# A nanobody against regulatory protein MarR

The target was regulatory protein MarR from unclassified Bacillota.

Target sequence: MERPKHLGARVRVLAQNIKQAFDRKLTALGLTTQQSFVLRYLYEHSEEKVYPKDIEKRFDLTHPTVSGLIQRLEAKDFVVCEPDDDDHRCKRIRMTQKAETCQQEIFRHILSTERILTAGMSPEEVETFLRLLSLANDNLCAELQKEELEQ

Starting nanobody, numbered sequentially along the chain: QVQLVESGGGSVQAGGSLRLSCAASGNTSSIQVYGWFRQAPGKEREGVAALFTKTGNTYYADSVKGRFTVSLDNAKNTVYLQMNSLKPEDTALYYCAALASVKLPYTGEYILDLYWGQGTQVTVSA

A model of the two together, with the target as the first chain:
Amino acid sequence: MERPKHLGARVRVLAQNIKQAFDRKLTALGLTTQQSFVLRYLYEHSEEKVYPKDIEKRFDLTHPTVSGLIQRLEAKDFVVCEPDDDDHRCKRIRMTQKAETCQQEIFRHILSTERILTAGMSPEEVETFLRLLSLANDNLCAELQKEELEQ
Amino acid sequence: QVQLVESGGGSVQAGGSLRLSCAASGNTSSIQVYGWFRQAPGKEREGVAALFTKTGNTYYADSVKGRFTVSLDNAKNTVYLQMNSLKPEDTALYYCAALASVKLPYTGEYILDLYWGQGTQVTVSA
Repeated sequence: MERPKHLGARVRVLAQNIKQAFDRKLTALGLTTQQSFVLRYLYEHSEEKVYPKDIEKRFDLTHPTVSGLIQRLEAKDFVVCEPDDDDHRCKRIRMTQKAETCQQEIFRHILSTERILTAGMSPEEVETFLRLLSLANDNLCAELQKEELEQ
Repeated sequence: QVQLVESGGGSVQAGGSLRLSCAASGNTSSIQVYGWFRQAPGKEREGVAALFTKTGNTYYADSVKGRFTVSLDNAKNTVYLQMNSLKPEDTALYYCAALASVKLPYTGEYILDLYWGQGTQVTVSA
């Protein structure tokens, strides 16, 4: 009797369940997935001036798409669009306190998810799981890279 | 890659103080959050404190509020946990953790990756 399971299918199912848990958390915070990525970018660059053009470049999005994202974030009080002191023609985008709180909740969710995923595993089992997952990913990435070069 | 090394653990009597250190090395500019966790024998690992590197905001578990303080020395890439008014219930293996922004090589997407130190033992005797 065949014993191998579909590793690829099971990894895909796990990834979907992780995504579903994350999407539920985002919905509770009043965010879409794309909005949460923009807020994380703003957090990462909070010591810098961020303009809509930076978001266009970072996420490979059109100007109308980014304008709509910013407008919706501003309407929900997640960002403020301000004239820049150094360049009055450009509006600087800055996170609100509400958005900072949401970013902290998202980070806490990430940490909580890791604890849930590893529940019932020994430290050695967690380390082995991570190593084997990395190995499987490296094997597939190497094959994909080889196929690219053969085109 | 980020490496974390804890130090400063030890034994102390109830009411005493200890300061834990966590030295970060590697791609430390990518670190978005430092966390302190602890695990007592027979219990689950629990979050103790967190520090958000870009804003400086800190968060604490209710069980340690007012007694523990997390801080960051950017010049040394070292996060500290100052533990005052220690109780026997604080006895645990203490871990430093970091969430770092990592660019995926295949898609170019940024994700958060989680790094752990080896842990440092804190023992508080009655």

Every structure and outcome here was computed, and none was confirmed by experiment.

## CDR2 and CDR3 around target F107 and E44

Step 1 combined F52->G in CDR2 with L112->F in CDR3, and predicted binding deteriorated sharply. Binder F52 had rested against target Y43, Q104 and F107, and L112 also met F107. The variant could not be placed reliably. Removing an aromatic ring and enlarging the leucine could each have disturbed this shared surface, and the starting design remained the parent sequence.

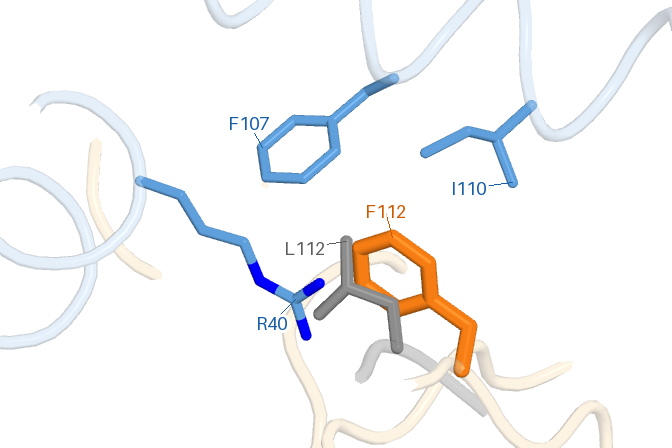
L112->F beside target R40, F107 and I110, with the old side chain gray, the new one orange and target residues blue. Dashes in these pictures mark polar contacts in a single prediction; only those that persist from model to model count as bonds in the text.

In step 2, modelling suggested that S101->T in CDR3 enhanced recognition of the target. Threonine kept the serine's hydrogen bond to target E44 and added close contact with that residue, plausibly through its extra methyl group. Binder L99 also reached target F107, while Q32 and T53 lost their backbone hydrogen bonds to target Y43. T101 entered the parent sequence.

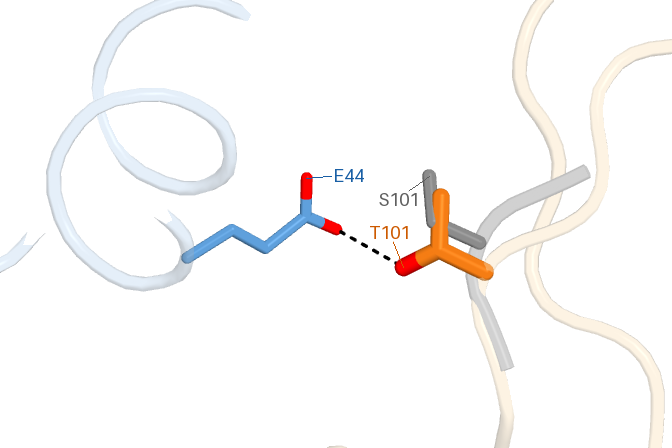
S101->T beside target E44.

Step 3, Q32->E in CDR1 with L112->F, made predicted binding much weaker. Binder Q32 had lain against target E44 and F107, and L112 against R40 and F107. No dependable complex emerged. A new negative charge near E44 may have been repelled, but the phenylalanine could also have been responsible. Neither mutation was kept.

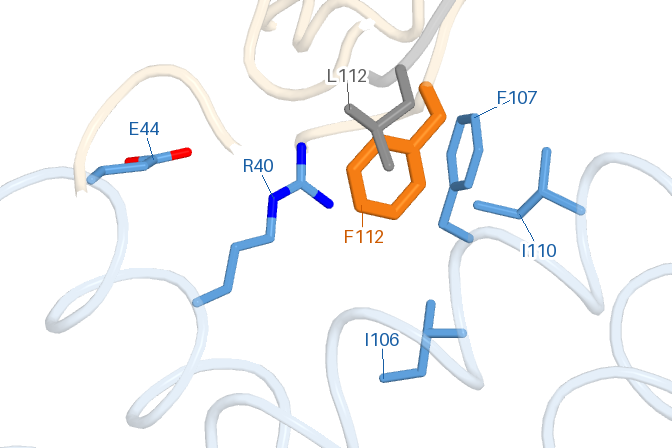
L112->F among target R40, E44, I106, F107 and I110.

## CDR3 and position 55 of CDR2

With T101->S and Y106->R in step 4, both in CDR3, predicted binding weakened. Serine still hydrogen-bonded to target E44 but lost the threonine's additional contact. Arginine traded the tyrosine's contacts with target C141 and Q145 for a salt bridge to E148. Undoing step 2 could alone explain the decline, so the arginine's effect remained unclear. The parent sequence stood.

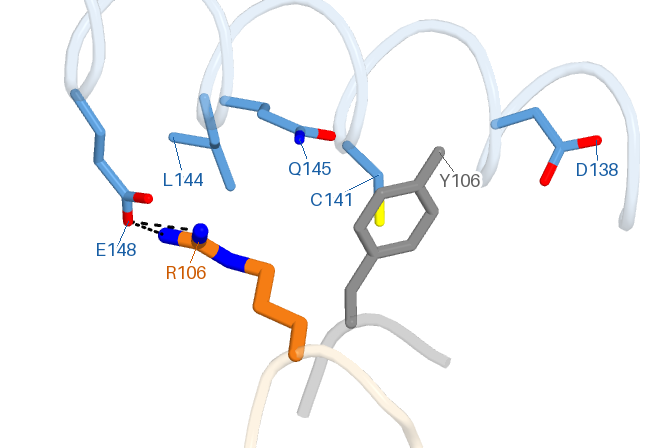
Y106->R near target C141, Q145 and E148.

After T55->S in CDR2 and L112->Q in step 5, computed binding deteriorated greatly. Binder T55 had touched target Y43 and E100 and hydrogen-bonded to Q104. Glutamine put a polar amide where leucine had met target R40 and F107. Both mutations reduced nonpolar surface, but with no trustworthy pose their effects could not be separated, and both were dropped.

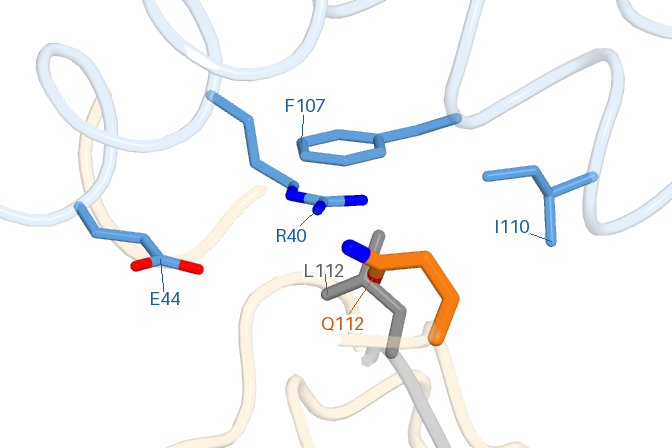
L112->Q near target R40, E44, F107 and I110.

In step 6, the model indicated that L112->R alone severely hindered recognition, and it could not settle on a binding mode. A long cation had replaced the leucine lying against target R40 and F107. It probably suited neither the like charge of the first nor the leucine's nonpolar contact with the second. L112 stayed.

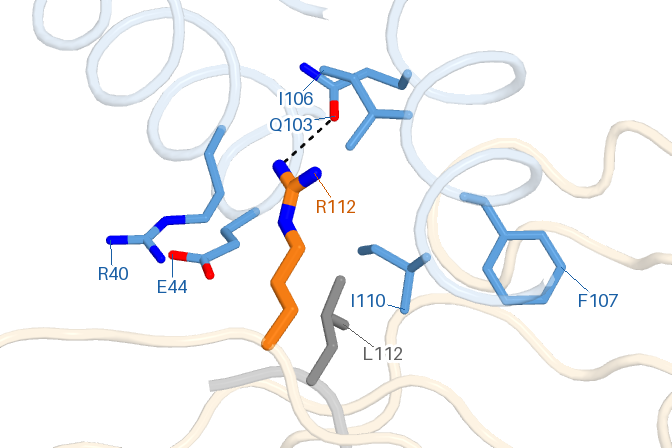
L112->R among target R40, E44, F107 and I110.

Step 7, L114->R in CDR3, made modelled binding far weaker. The binder's leucine had contacted target L111 and E114. Arginine might have paired with that glutamate, yet the complex became uncertain. Its length, or the positive charge of nearby target R115, may have interfered. The mutation was discarded.

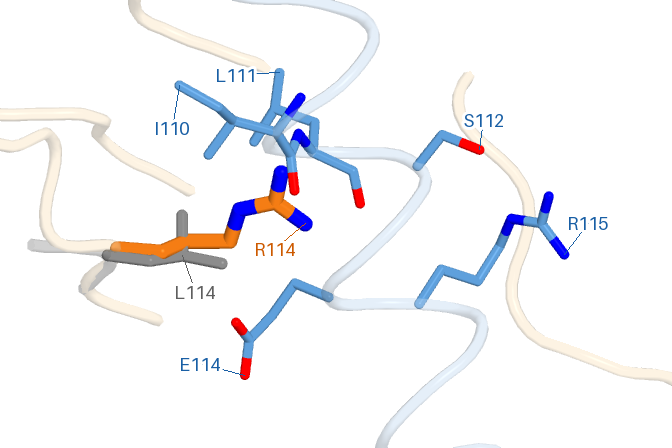
L114->R laid onto the earlier design's pose, near target L111, E114 and R115.

## CDR2 beside target Q104

With T55->S alone in step 8, predicted binding weakened. Serine only grazed target Y43, losing the contact with E100 and the hydrogen bond to Q104. The threonine's methyl group may have both filled space and oriented the hydroxyl, and T55 was retained. This decline was milder than in step 5, which suggested that L112->Q had added to the damage there.

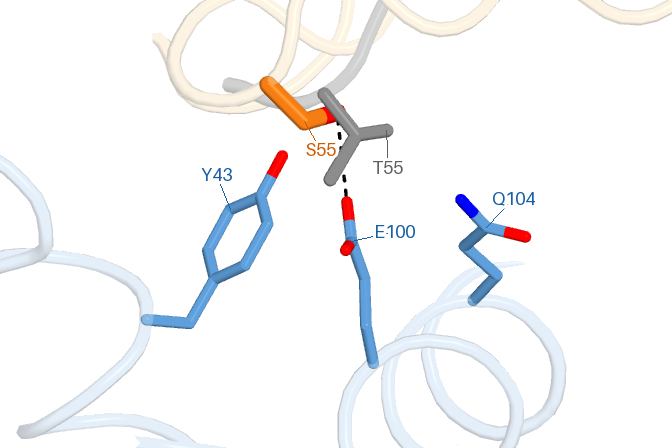
T55->S beside target Y43, E100 and Q104.

Computed binding improved after step 9, which paired N57->D in CDR2 with D113->E in CDR3. Asparagine had simply touched target Q104, whereas aspartate formed a hydrogen bond with it, as suits a carboxylate facing an amide. Binder position 113 made no consistent target contact before or after. The new bond was the visible explanation, although neither mutation was tested alone. Both joined the parent sequence.

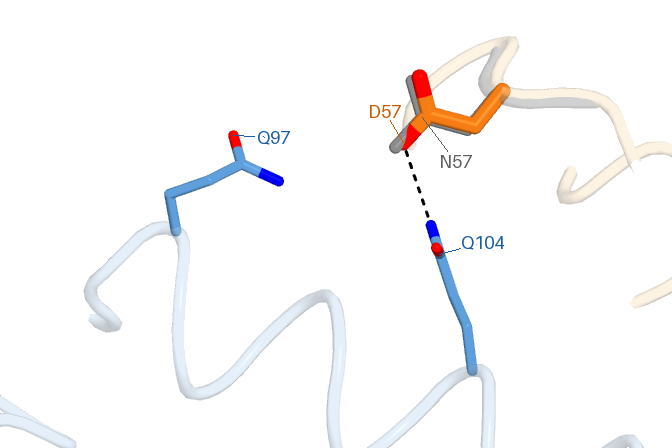
N57->D near target Q97 and Q104.

## CDR3 position 99 and target F107, I110 and L111

In step 10, modelling suggested that L99->I in CDR3 strongly hindered recognition. Isoleucine kept the leucine's contacts with target F107 and I110 and added L111. Elsewhere, binder Y106 gained target L144 and W116 gained target E114, while F52 lost target R108. These contacts did not explain so large a decline, though branching nearer the backbone may have fitted poorly. L99 was retained.

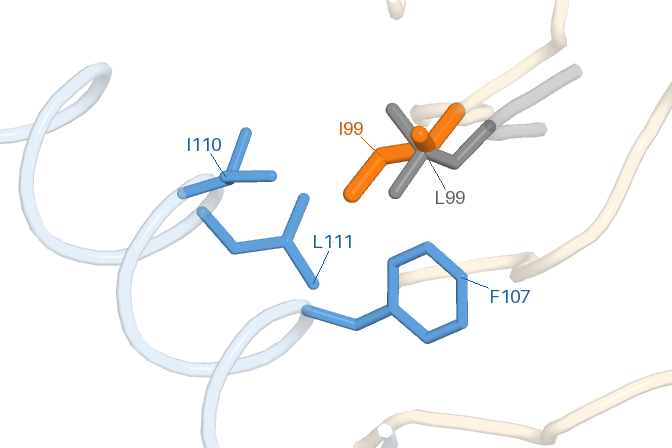
L99->I against target F107, I110 and L111.

Step 11, T55->R with L99->E, made predicted binding much weaker and left the nanobody without a credible placement. Arginine replaced the small residue that hydrogen-bonded to target Q104, while glutamate brought a charge to the hydrophobic F107 and I110. Either could have been disruptive, and neither was carried forward.

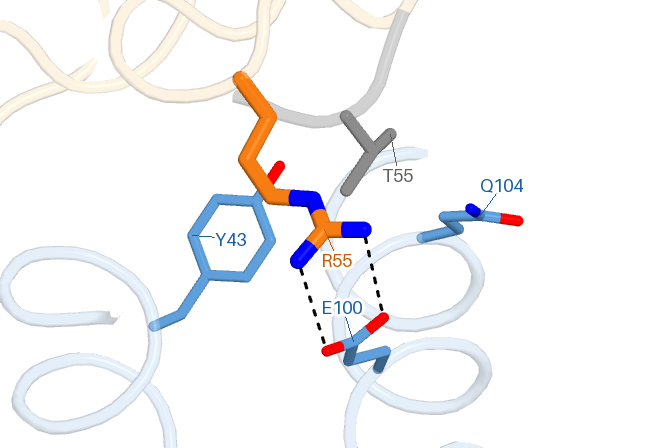
T55->R near target Y43, E100 and Q104.

With L99->P and Y106->F in step 12, modelled binding weakened drastically, and no reliable pose was found. Proline shortened the side chain facing target F107 and I110 and constrained the backbone. Phenylalanine removed the hydroxyl from the ring beside target C141 and Q145. Proline seemed the likelier cause, but this was not isolated. The parent sequence was unchanged.

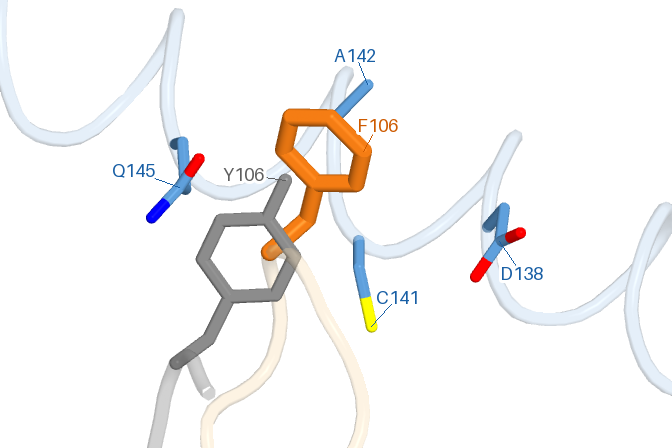
Y106->F laid onto the earlier design's pose, near target D138, C141, A142 and Q145.

## CDR3, CDR2 and the framework along the target helices

Predicted binding improved after Y106->R and L114->S in step 13. Arginine preserved the contacts with target C141 and Q145, without the salt bridge seen in step 4. Binder S114 gave up target L111 but hydrogen-bonded to target E114, a natural role for a small hydroxyl. Framework R45 came against target R115 and A119, despite sharing a charge with R115, and binder Y59 lost its hydrogen bond to target R108. The gain could not be assigned to either mutation, and both entered the parent sequence.

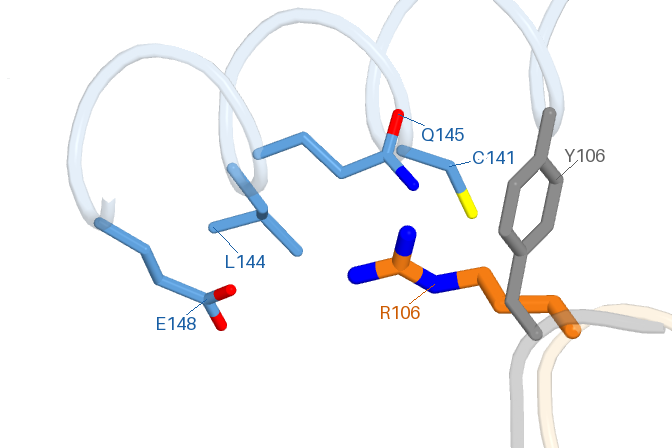
Y106->R near target C141, L144, Q145 and E148.

In step 14, the model indicated that K54->F in CDR2 with L99->E badly hindered recognition. Binder K54 had lain against target Y43 and E44 and hydrogen-bonded to the E44 backbone, which a phenylalanine side chain cannot do. Glutamate again replaced a leucine in hydrophobic surroundings, now target F107, I110 and L111. As in step 11, the pose was unresolved, and the pair was dropped.

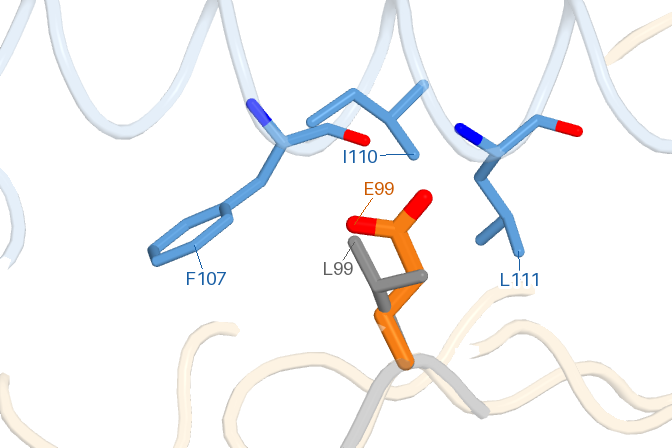
L99->E laid onto the earlier design's pose, beside target F107, I110 and L111.

Step 15, Y110->E with S114->L in CDR3, made computed binding far weaker. Binder E110 kept the backbone hydrogen bond to target R40 and formed a salt bridge with R58, but sat near the like-charged E44. Leucine regained target L111 and lost the hydrogen bond to target E114, while framework R45 left target R115 and A119. Binder R106 gained a salt bridge to target E148, and Y59 recovered its bond to R108. These additions evidently did not offset the losses, and neither mutation was kept.

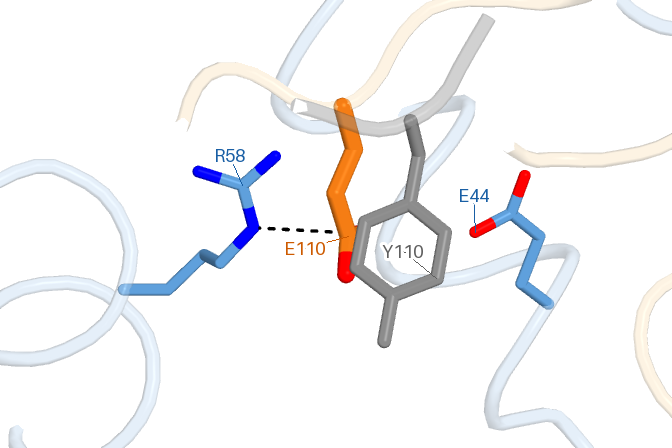
Y110->E between target E44 and R58.

With K103->R in CDR3 in step 16, predicted binding held about steady. Neither side chain contacted the target consistently, and the charge was conserved. Binder W116 gained contact with target E114 while R45 lost A119. The parent sequence kept its lysine.

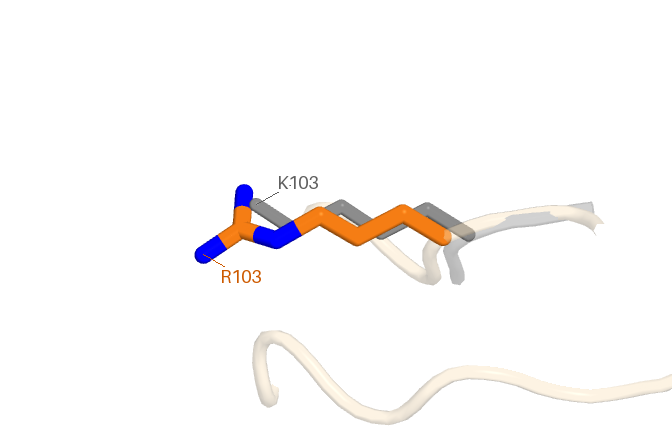
K103->R, with no target residue close enough to be drawn.

Modelled binding deteriorated after step 17, A50->L in CDR2 with L112->F. Leucine made fuller contact with target R108 than alanine had, and phenylalanine added target I110 to R40 and F107. Framework F37 shifted from target L111 to R115, and R45 lost A119 but gained a backbone hydrogen bond with R115. Phenylalanine could thus be accommodated in this background, although the added bulk may have displaced neighbouring contacts. The pair was not adopted.

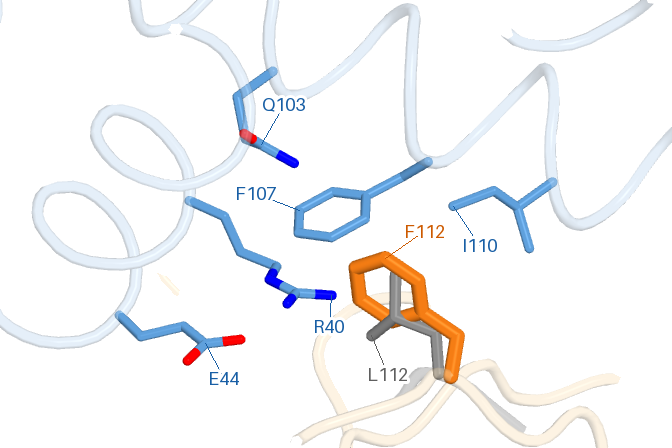
L112->F among target R40, E44, Q103, F107 and I110.

## What the predictions favor for MarR

The best design came from step 13 and carried N57->D, S101->T, Y106->R, D113->E and L114->S. It was predicted to bind far better than the starting nanobody, with a confidently modelled interface.

Final sequence: QVQLVESGGGSVQAGGSLRLSCAASGNTSSIQVYGWFRQAPGKEREGVAALFTKTGDTYYADSVKGRFTVSLDNAKNTVYLQMNSLKPEDTALYYCAALATVKLPRTGEYILESYWGQGTQVTVSA

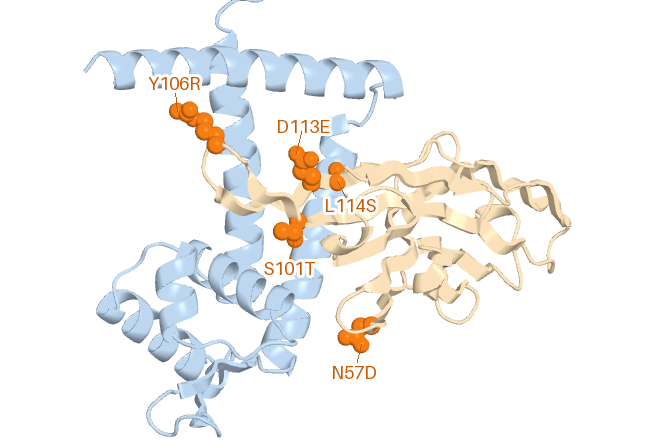
The final complex, with the target pale blue, the binder pale orange and side chains that differ from the start as orange spheres.

The predictions favored a hydrophobic centre on target F107, I110 and L111, covered by binder V33, F37, F52, L99 and L112. Leucine was preferred at 99, where even isoleucine was costly, and no variant replacing L112 matched its parent sequence.

Around that centre, they favored compact hydrogen-bonding side chains: binder T101 for target E44, T55 and D57 for target Q104, and S114 for target E114. Threonine beat serine in isolation at both 55 and 101, whereas D57, S114 and R106 were supported only as members of pairs. Binder K54 and Y110 held the edge at target Y43, E44, R40 and R58, and framework R45, Y95 and W116 gathered at target R115.

The predictions argued against charged residues at binder 99 and 112, arginine at 114 and, less certainly, new acidic residues near target E44. Extra contacts or salt bridges were not in themselves a sign of better predicted binding.